Biochemist: The target is a DUF4296 domain-containing protein from Cytophagia: MSLFILACSNEKKPERLLSEAEMTRVIIEIYINEERINRMNLRRDSAEKIFSLAKPIIFEKIGVSDTLFRESLTYYAANPVALEKIYAVVVDSLNLMEQRLTVKPEEVQ

The starting binder is a nanobody: QVQLVESGGGLVQSGDSLRLSCTASGRTFRDLLMGWYRQAPGKRRELVADIPSNGRSVYADSVKGRFTISRDNTKDTVYLQMNSLKPEDTAVYYCNALDLSSGEYYWGKGTQVTVSS

Structure prediction before any mutation:
Amino acid sequence: MSLFILACSNEKKPERLLSEAEMTRVIIEIYINEERINRMNLRRDSAEKIFSLAKPIIFEKIGVSDTLFRESLTYYAANPVALEKIYAVVVDSLNLMEQRLTVKPEEVQ
Amino acid sequence: QVQLVESGGGLVQSGDSLRLSCTASGRTFRDLLMGWYRQAPGKRRELVADIPSNGRSVYADSVKGRFTISRDNTKDTVYLQMNSLKPEDTAVYYCNALDLSSGEYYWGKGTQVTVSS
């Protein structure tokens, strides 16, 4: 008798998976939006609401689905080699963004 | 405000190599996350590779080990070296820049790559 019908798929790669490049792009975009919202100095509940409205726009811009992103994140969280590659690029991008923000000219001169 | 100009596309045979170039102007190149997308007829545009100013590149699963993205920040140019080309790589290839400070996307007009069997 075949038992493959009852297989648990927590470890299996989903049939559709965002690539490491797509994951990286989504995470970078989410971070950019969080930084923009943080600069508005809003109350936490207002900031969370604005961010929840921004997420669908990010997914549409990149051409990926929220559901597929969530499923892919679960897969990559269990795959440390692939996760490391994704975060290395995210960290590189975040460091560049932070350096640019801290080096901006003084507003007076 | 960023202008992107691609070059290097063409018609090649399966197994051949091709190198695409994309030159950026109008903004500080170091502030851009550079990437390549492709769109085959009847398909959605898909992300092929990304490269930040300093750091590691990332790739779509379908091109890993065959394609290499690189950038020359002194020439404001990003490259896509495409080796072991297959017919399924046939697409219009678009250069993309993400301005990390604004979240704005900039696109080139695309360059056709056609791989015959």

Where is the site?

Structural biologist: On a mostly helical surface, where the target's hydrophobic I28, I32, V89 and L96 mix with its charged R25, E29, K61, D92 and R100. Numbering is sequential along each chain. All structures and binding effects here are computed, not measured.

Biochemist: The starting nanobody has no reliable pose to read contacts from. Is binding lost with T28N in CDR1 and S101Y in CDR3?

Structural biologist: No, predicted binding improves, making this the running best. Y101 rests against target R100 and L101, while N28 only grazes that arginine. The ring plausibly adds buried surface, though neither mutation is tested alone.

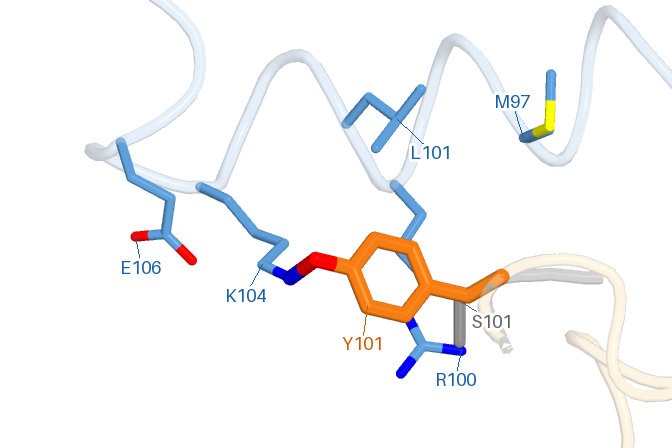
S101Y near target R100 and L101, with the old side chain gray, the new one orange and target residues blue. These views use one predicted model apiece and draw its polar contacts as dashes; the description keeps to bonds found in a majority of the models.

Biochemist: Binder R56 salt-bridges target D92, G55 and S57 graze target D92 and V89, and L98 meets target R25 and E29. Do G55S, R56S, S57L and L98P improve or worsen binding?

Structural biologist: They worsen predicted binding greatly. No dependable pose remains, perhaps because the salt bridge goes and proline constrains CDR3.

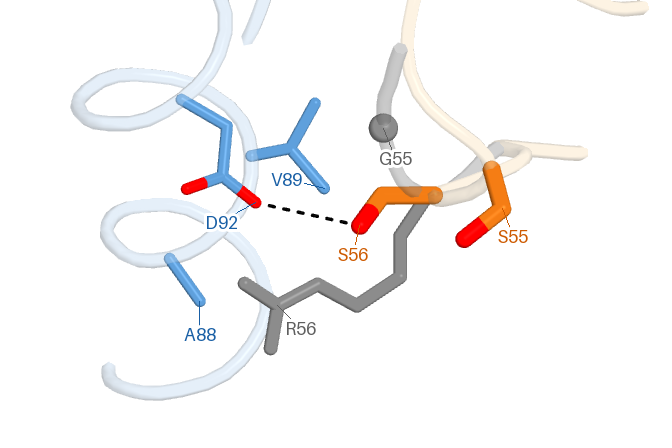
R56S and G55S near target A88, V89 and D92.

Biochemist: Binder Y59 skims target S19 to A21, and N96 hydrogen-bonds to target R25. Should I expect Y59W with N96E to leave binding intact?

Structural biologist: Expect a large change for the worse. The placement becomes uncertain, so contacts offer no explanation.

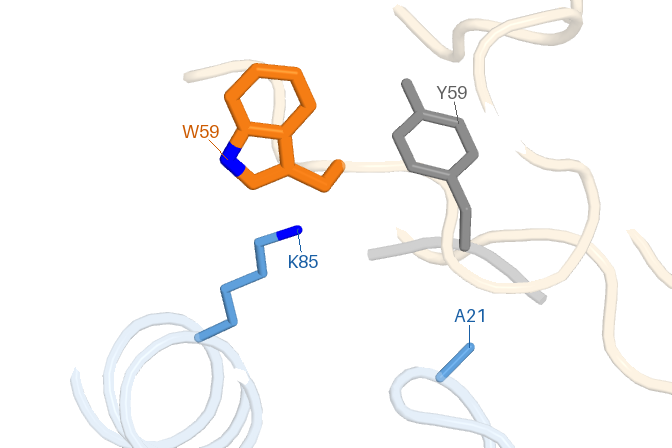
Y59W, overlaid on the earlier pose, near target A21 and K85.

Biochemist: Is binding lost with R56K and L98F, where the arginine contacts target A88 and D92, and the leucine target R25 and E29?

Structural biologist: Yes, predicted binding declines, with no trustworthy pose. Lysine keeps the charge but may not reproduce arginine's geometry here.

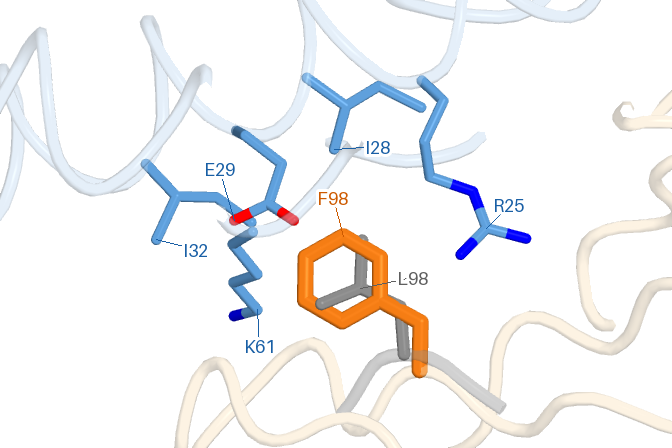
L98F near target R25, I28, E29 and I32.

Biochemist: Binder N54, L100, Y101 and G103 touch target L96, S93, R100 and K61, respectively. Do N54M, L100V, Y101D and G103Y help or hurt?

Structural biologist: They hurt badly in the prediction, leaving the pose unresolved. Losing the ring at 101 or glycine's flexibility could contribute.

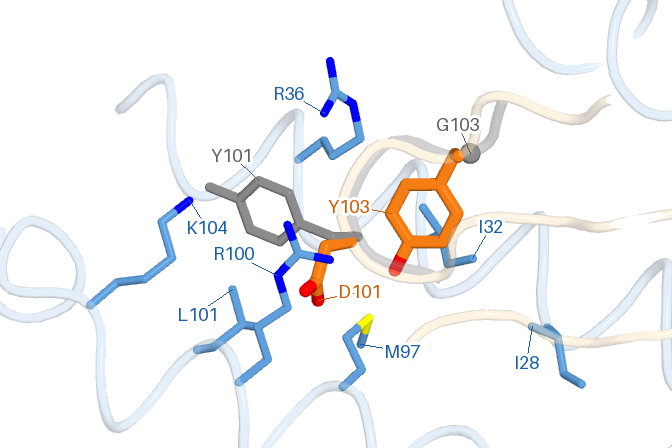
G103Y and Y101D, overlaid on the earlier pose, near target I32, R36 and R100.

Biochemist: Binder D31 salt-bridges target R100, P52 touches target V89 and S93, Y59 skims target E20, and L98 meets target R25 and E29. Should D31T, P52T, Y59W and L98F change binding?

Structural biologist: Yes, for the better as modelled, giving a new running best. T31 lies against target R100, T52 hydrogen-bonds to target D92, and F98 extends to target I28 and I32, while W59 stays peripheral. The added bond and hydrophobic contact may outweigh the lost salt bridge.

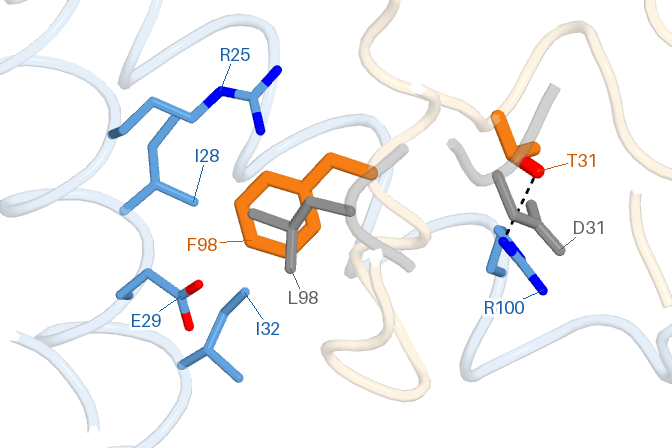
L98F and D31T near target I28, I32 and R100.

Biochemist: Binder L33 leans on target R25, and V58 on target E20, A21, T24 and V89. Is binding lost with L33M and V58D?

Structural biologist: Yes, predicted binding falls sharply, without a clear pose. Aspartate probably suits neither that partly hydrophobic patch nor the nearby glutamate.

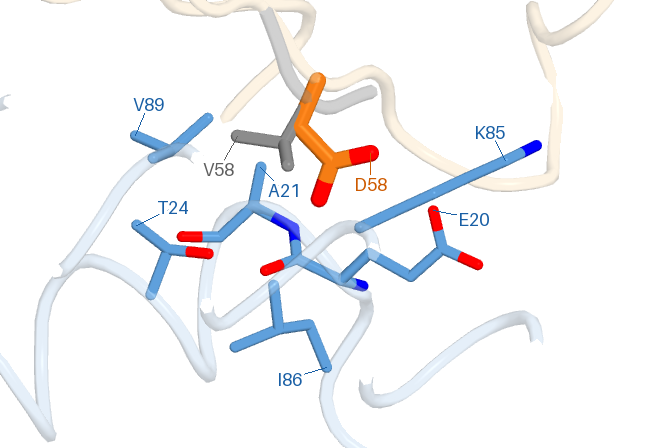
V58D, overlaid on the earlier pose, near target E20, T24 and V89.

Biochemist: Binder R56 still salt-bridges target D92, and N96 hydrogen-bonds to target R25. Does R56K with N96E improve or worsen binding?

Structural biologist: It improves predicted binding greatly, and becomes the running best. E96 bridges to target R25 and K61, which likely outweighs having target E29 nearby. K56 touches target V89 and D92 without the salt bridge. Both mutations appear in earlier losing designs, so context seems to matter.

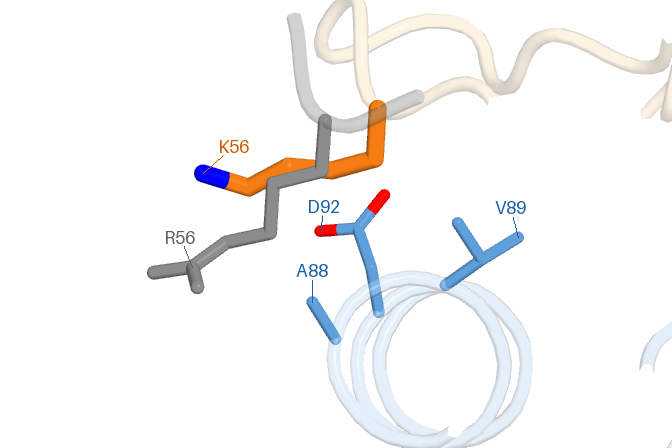
R56K near target A88, V89 and D92.

Biochemist: Binder M34 has no consistent contact, and S57 brushes target V89. Should M34I and S57A leave binding intact?

Structural biologist: They change the prediction for the better, and join the running best. I34 grazes target R25, A57 still brushes target V89, and framework Y37 gains contact with target I62. The benefit may be indirect.

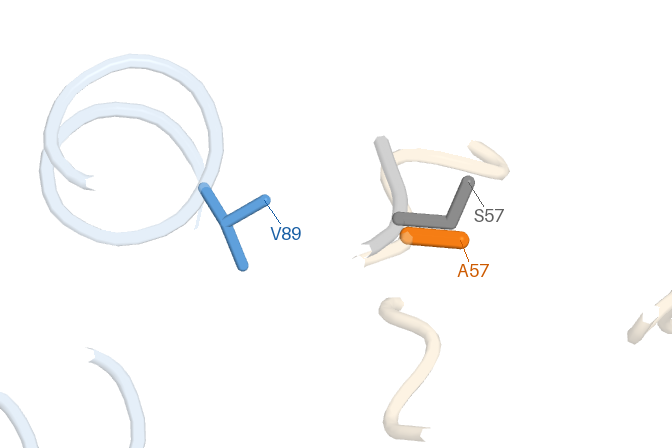
S57A beside target V89.

Biochemist: Binder N54 hydrogen-bonds to target D92, and S102 has a backbone hydrogen bond with target R36. Is binding lost with N54Q and S102Q?

Structural biologist: Yes, modelled binding drops steeply. Q102 keeps its bond, but Q54 merely touches target D92, and some packing elsewhere disappears. Glutamine may be too long for that hydrogen bond.

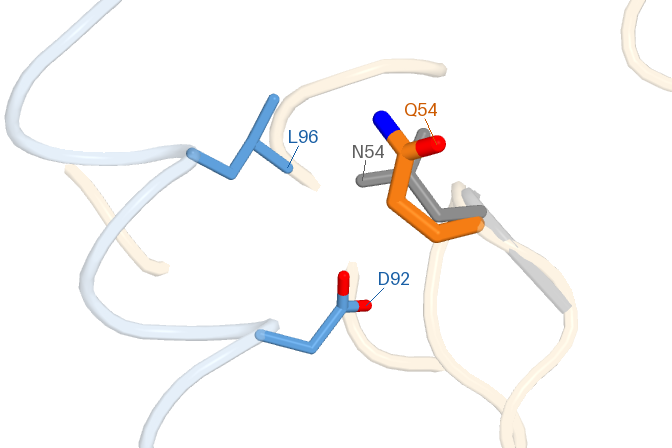
N54Q near target D92 and L96.

Biochemist: Binder K56 contacts target V89 and D92, F98 target E29 and I32, Y101 target R39, R100 and L101, and Y105 target K61. Do K56R, F98L, Y101S and Y105E improve or worsen binding?

Structural biologist: They make the prediction much worse. S101 has no lasting contact, R56 loses target V89, and L98 keeps its partners. E105 salt-bridges target K61 but approaches target E29. Lost aromatic surface and repulsion are plausible causes.

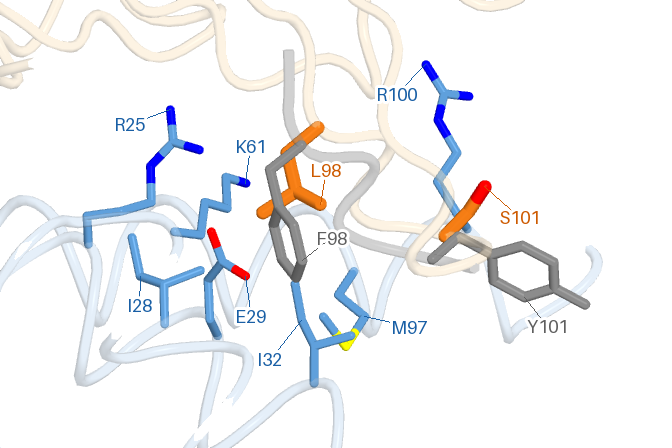
F98L and Y101S near target E29, I32 and R100.

Biochemist: Binder L33 rests on target R25 and I28, and Y101 on target R100 and L101. Should L33D and Y101E leave binding intact?

Structural biologist: No, expect it to be far weaker. No convincing pose emerges. Despite the neighboring arginines, these positions seem to need packing more than opposite charge.

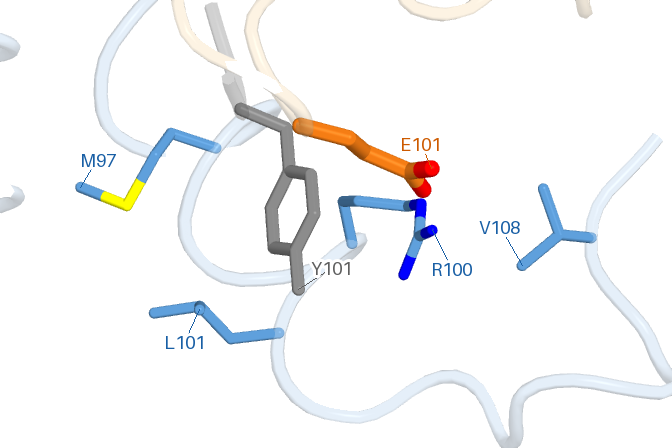
Y101E, overlaid on the earlier pose, near target R100 and L101.

Biochemist: Binder L33 and Y101 have those same contacts, S102 bonds to target R36, and F29 has no regular partner. Is binding lost with F29L, L33K, Y101W and S102F?

Structural biologist: Yes, the predicted loss is large, and the pose uncertain. Lysine may repel target R25, and the bulkier rings may crowd CDR3.

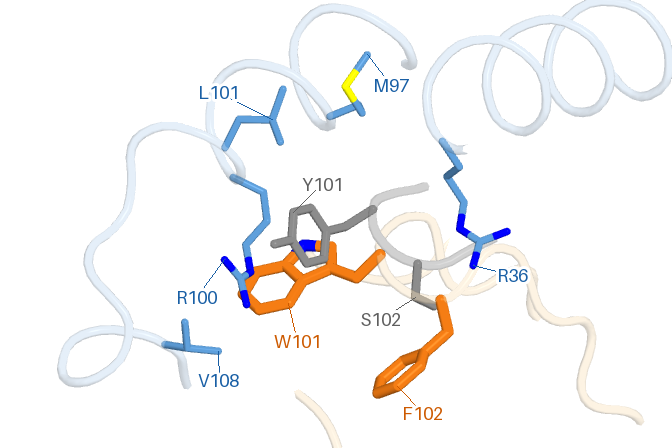
Y101W and S102F, overlaid on the earlier pose, near target R36 and R100.

Biochemist: Binder D50 salt-bridges target R25, which binder L33 also touches. Do L33I and D50Y help or hurt?

Structural biologist: They hurt predicted binding severely, leaving no reliable placement. Replacing the arginine's charged partner with a bulky ring is a likely cause, though isoleucine's branching could matter too.

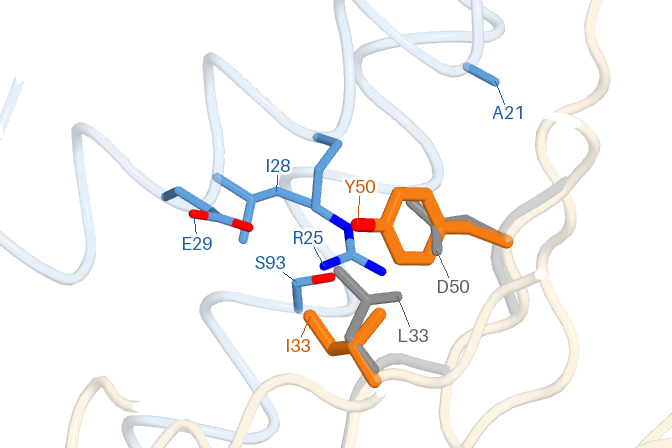
L33I and D50Y, overlaid on the earlier pose, near target R25 and I28.

Biochemist: Binder R30 lies on target L96 and hydrogen-bonds to target Q99, while F98 covers target E29 and I32. Should R30E and F98M change binding?

Structural biologist: Yes, much for the worse as computed. E30 loses the bond and only skims target L96, while M98 trades target I32 for R25. Poorer hydrophobic coverage may be responsible.

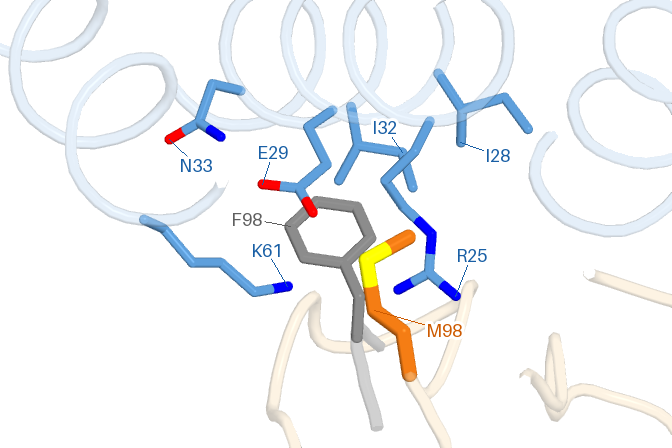
F98M near target R25, E29 and I32.

Biochemist: Binder S53 grazes target L96, E96 bridges target R25 and K61, and F98 and L100 share target I32. Is binding lost with S53V, E96H, F98N and L100Y?

Structural biologist: Yes, predicted binding declines steeply, with no settled pose. The mutations probably remove the salt bridges and disturb hydrophobic packing together.

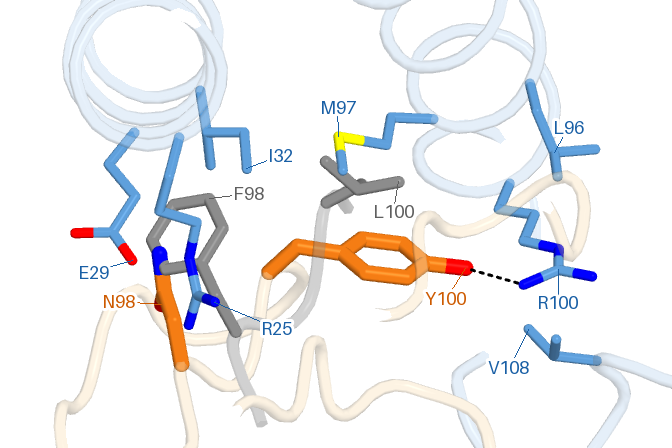
L100Y and F98N, overlaid on the earlier pose, near target I32 and L96.

Biochemist: Binder A57 brushes target V89, while Y101 contacts target R39, R100 and L101. Do A57L and Y101N improve or worsen binding?

Structural biologist: They worsen it greatly in the model. L57 remains marginal, N101 only grazes target R36 and R100, and framework K64 loses its salt bridge to target E20. The missing ring is again a suspect.

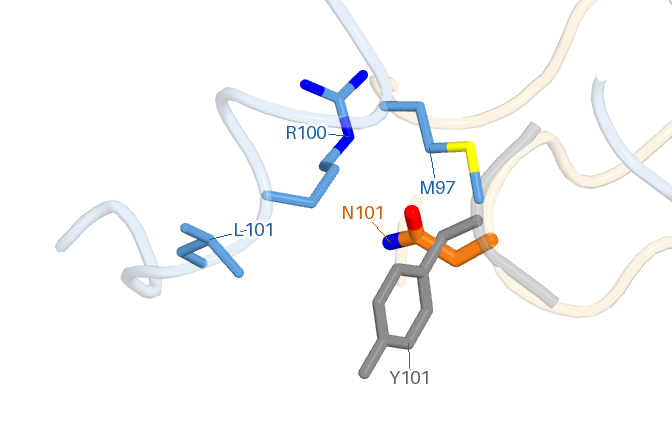
Y101N near target M97, R100 and L101.

Biochemist: Which design is best overall?

Structural biologist: The one carrying T28N, D31T, M34I, P52T, R56K, S57A, Y59W, N96E, L98F and S101Y. It has a confidently modelled interface and far better predicted binding than the start: QVQLVESGGGLVQSGDSLRLSCTASGRNFRTLLIGWYRQAPGKRRELVADITSNGKAVWADSVKGRFTISRDNTKDTVYLQMNSLKPEDTAVYYCEAFDLYSGEYYWGKGTQVTVSS

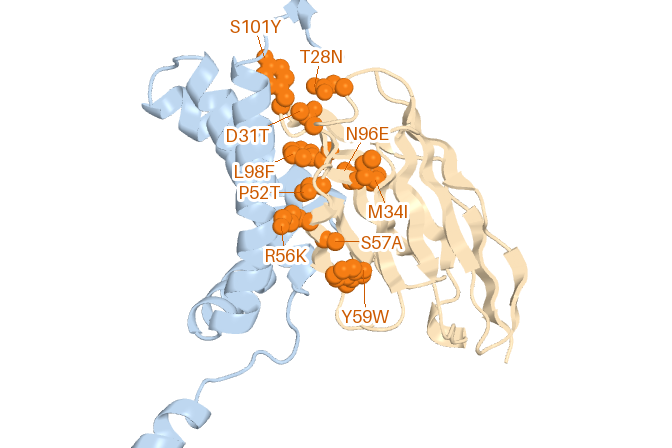
The final complex, with the target pale blue, the binder pale orange and mutated side chains as orange spheres.

Biochemist: What does this target want from a binder?

Structural biologist: The predictions favor acidic D50 and E96 facing target R25, with E96 also reaching target K61, and short polar T52 and N54 bonding to target D92. They favor hydrophobic L33, V58, F98 and L100 over target I28, V89, I32 and L96, tyrosine at 101 against target R100 and L101, and the long R30 reaching target Q99.

They disfavor charge at binder positions 33 and 58, replacing Y101, lengthening N54, and removing the acids at 50 and 96. Because every design changes several residues, each of these preferences is an inference.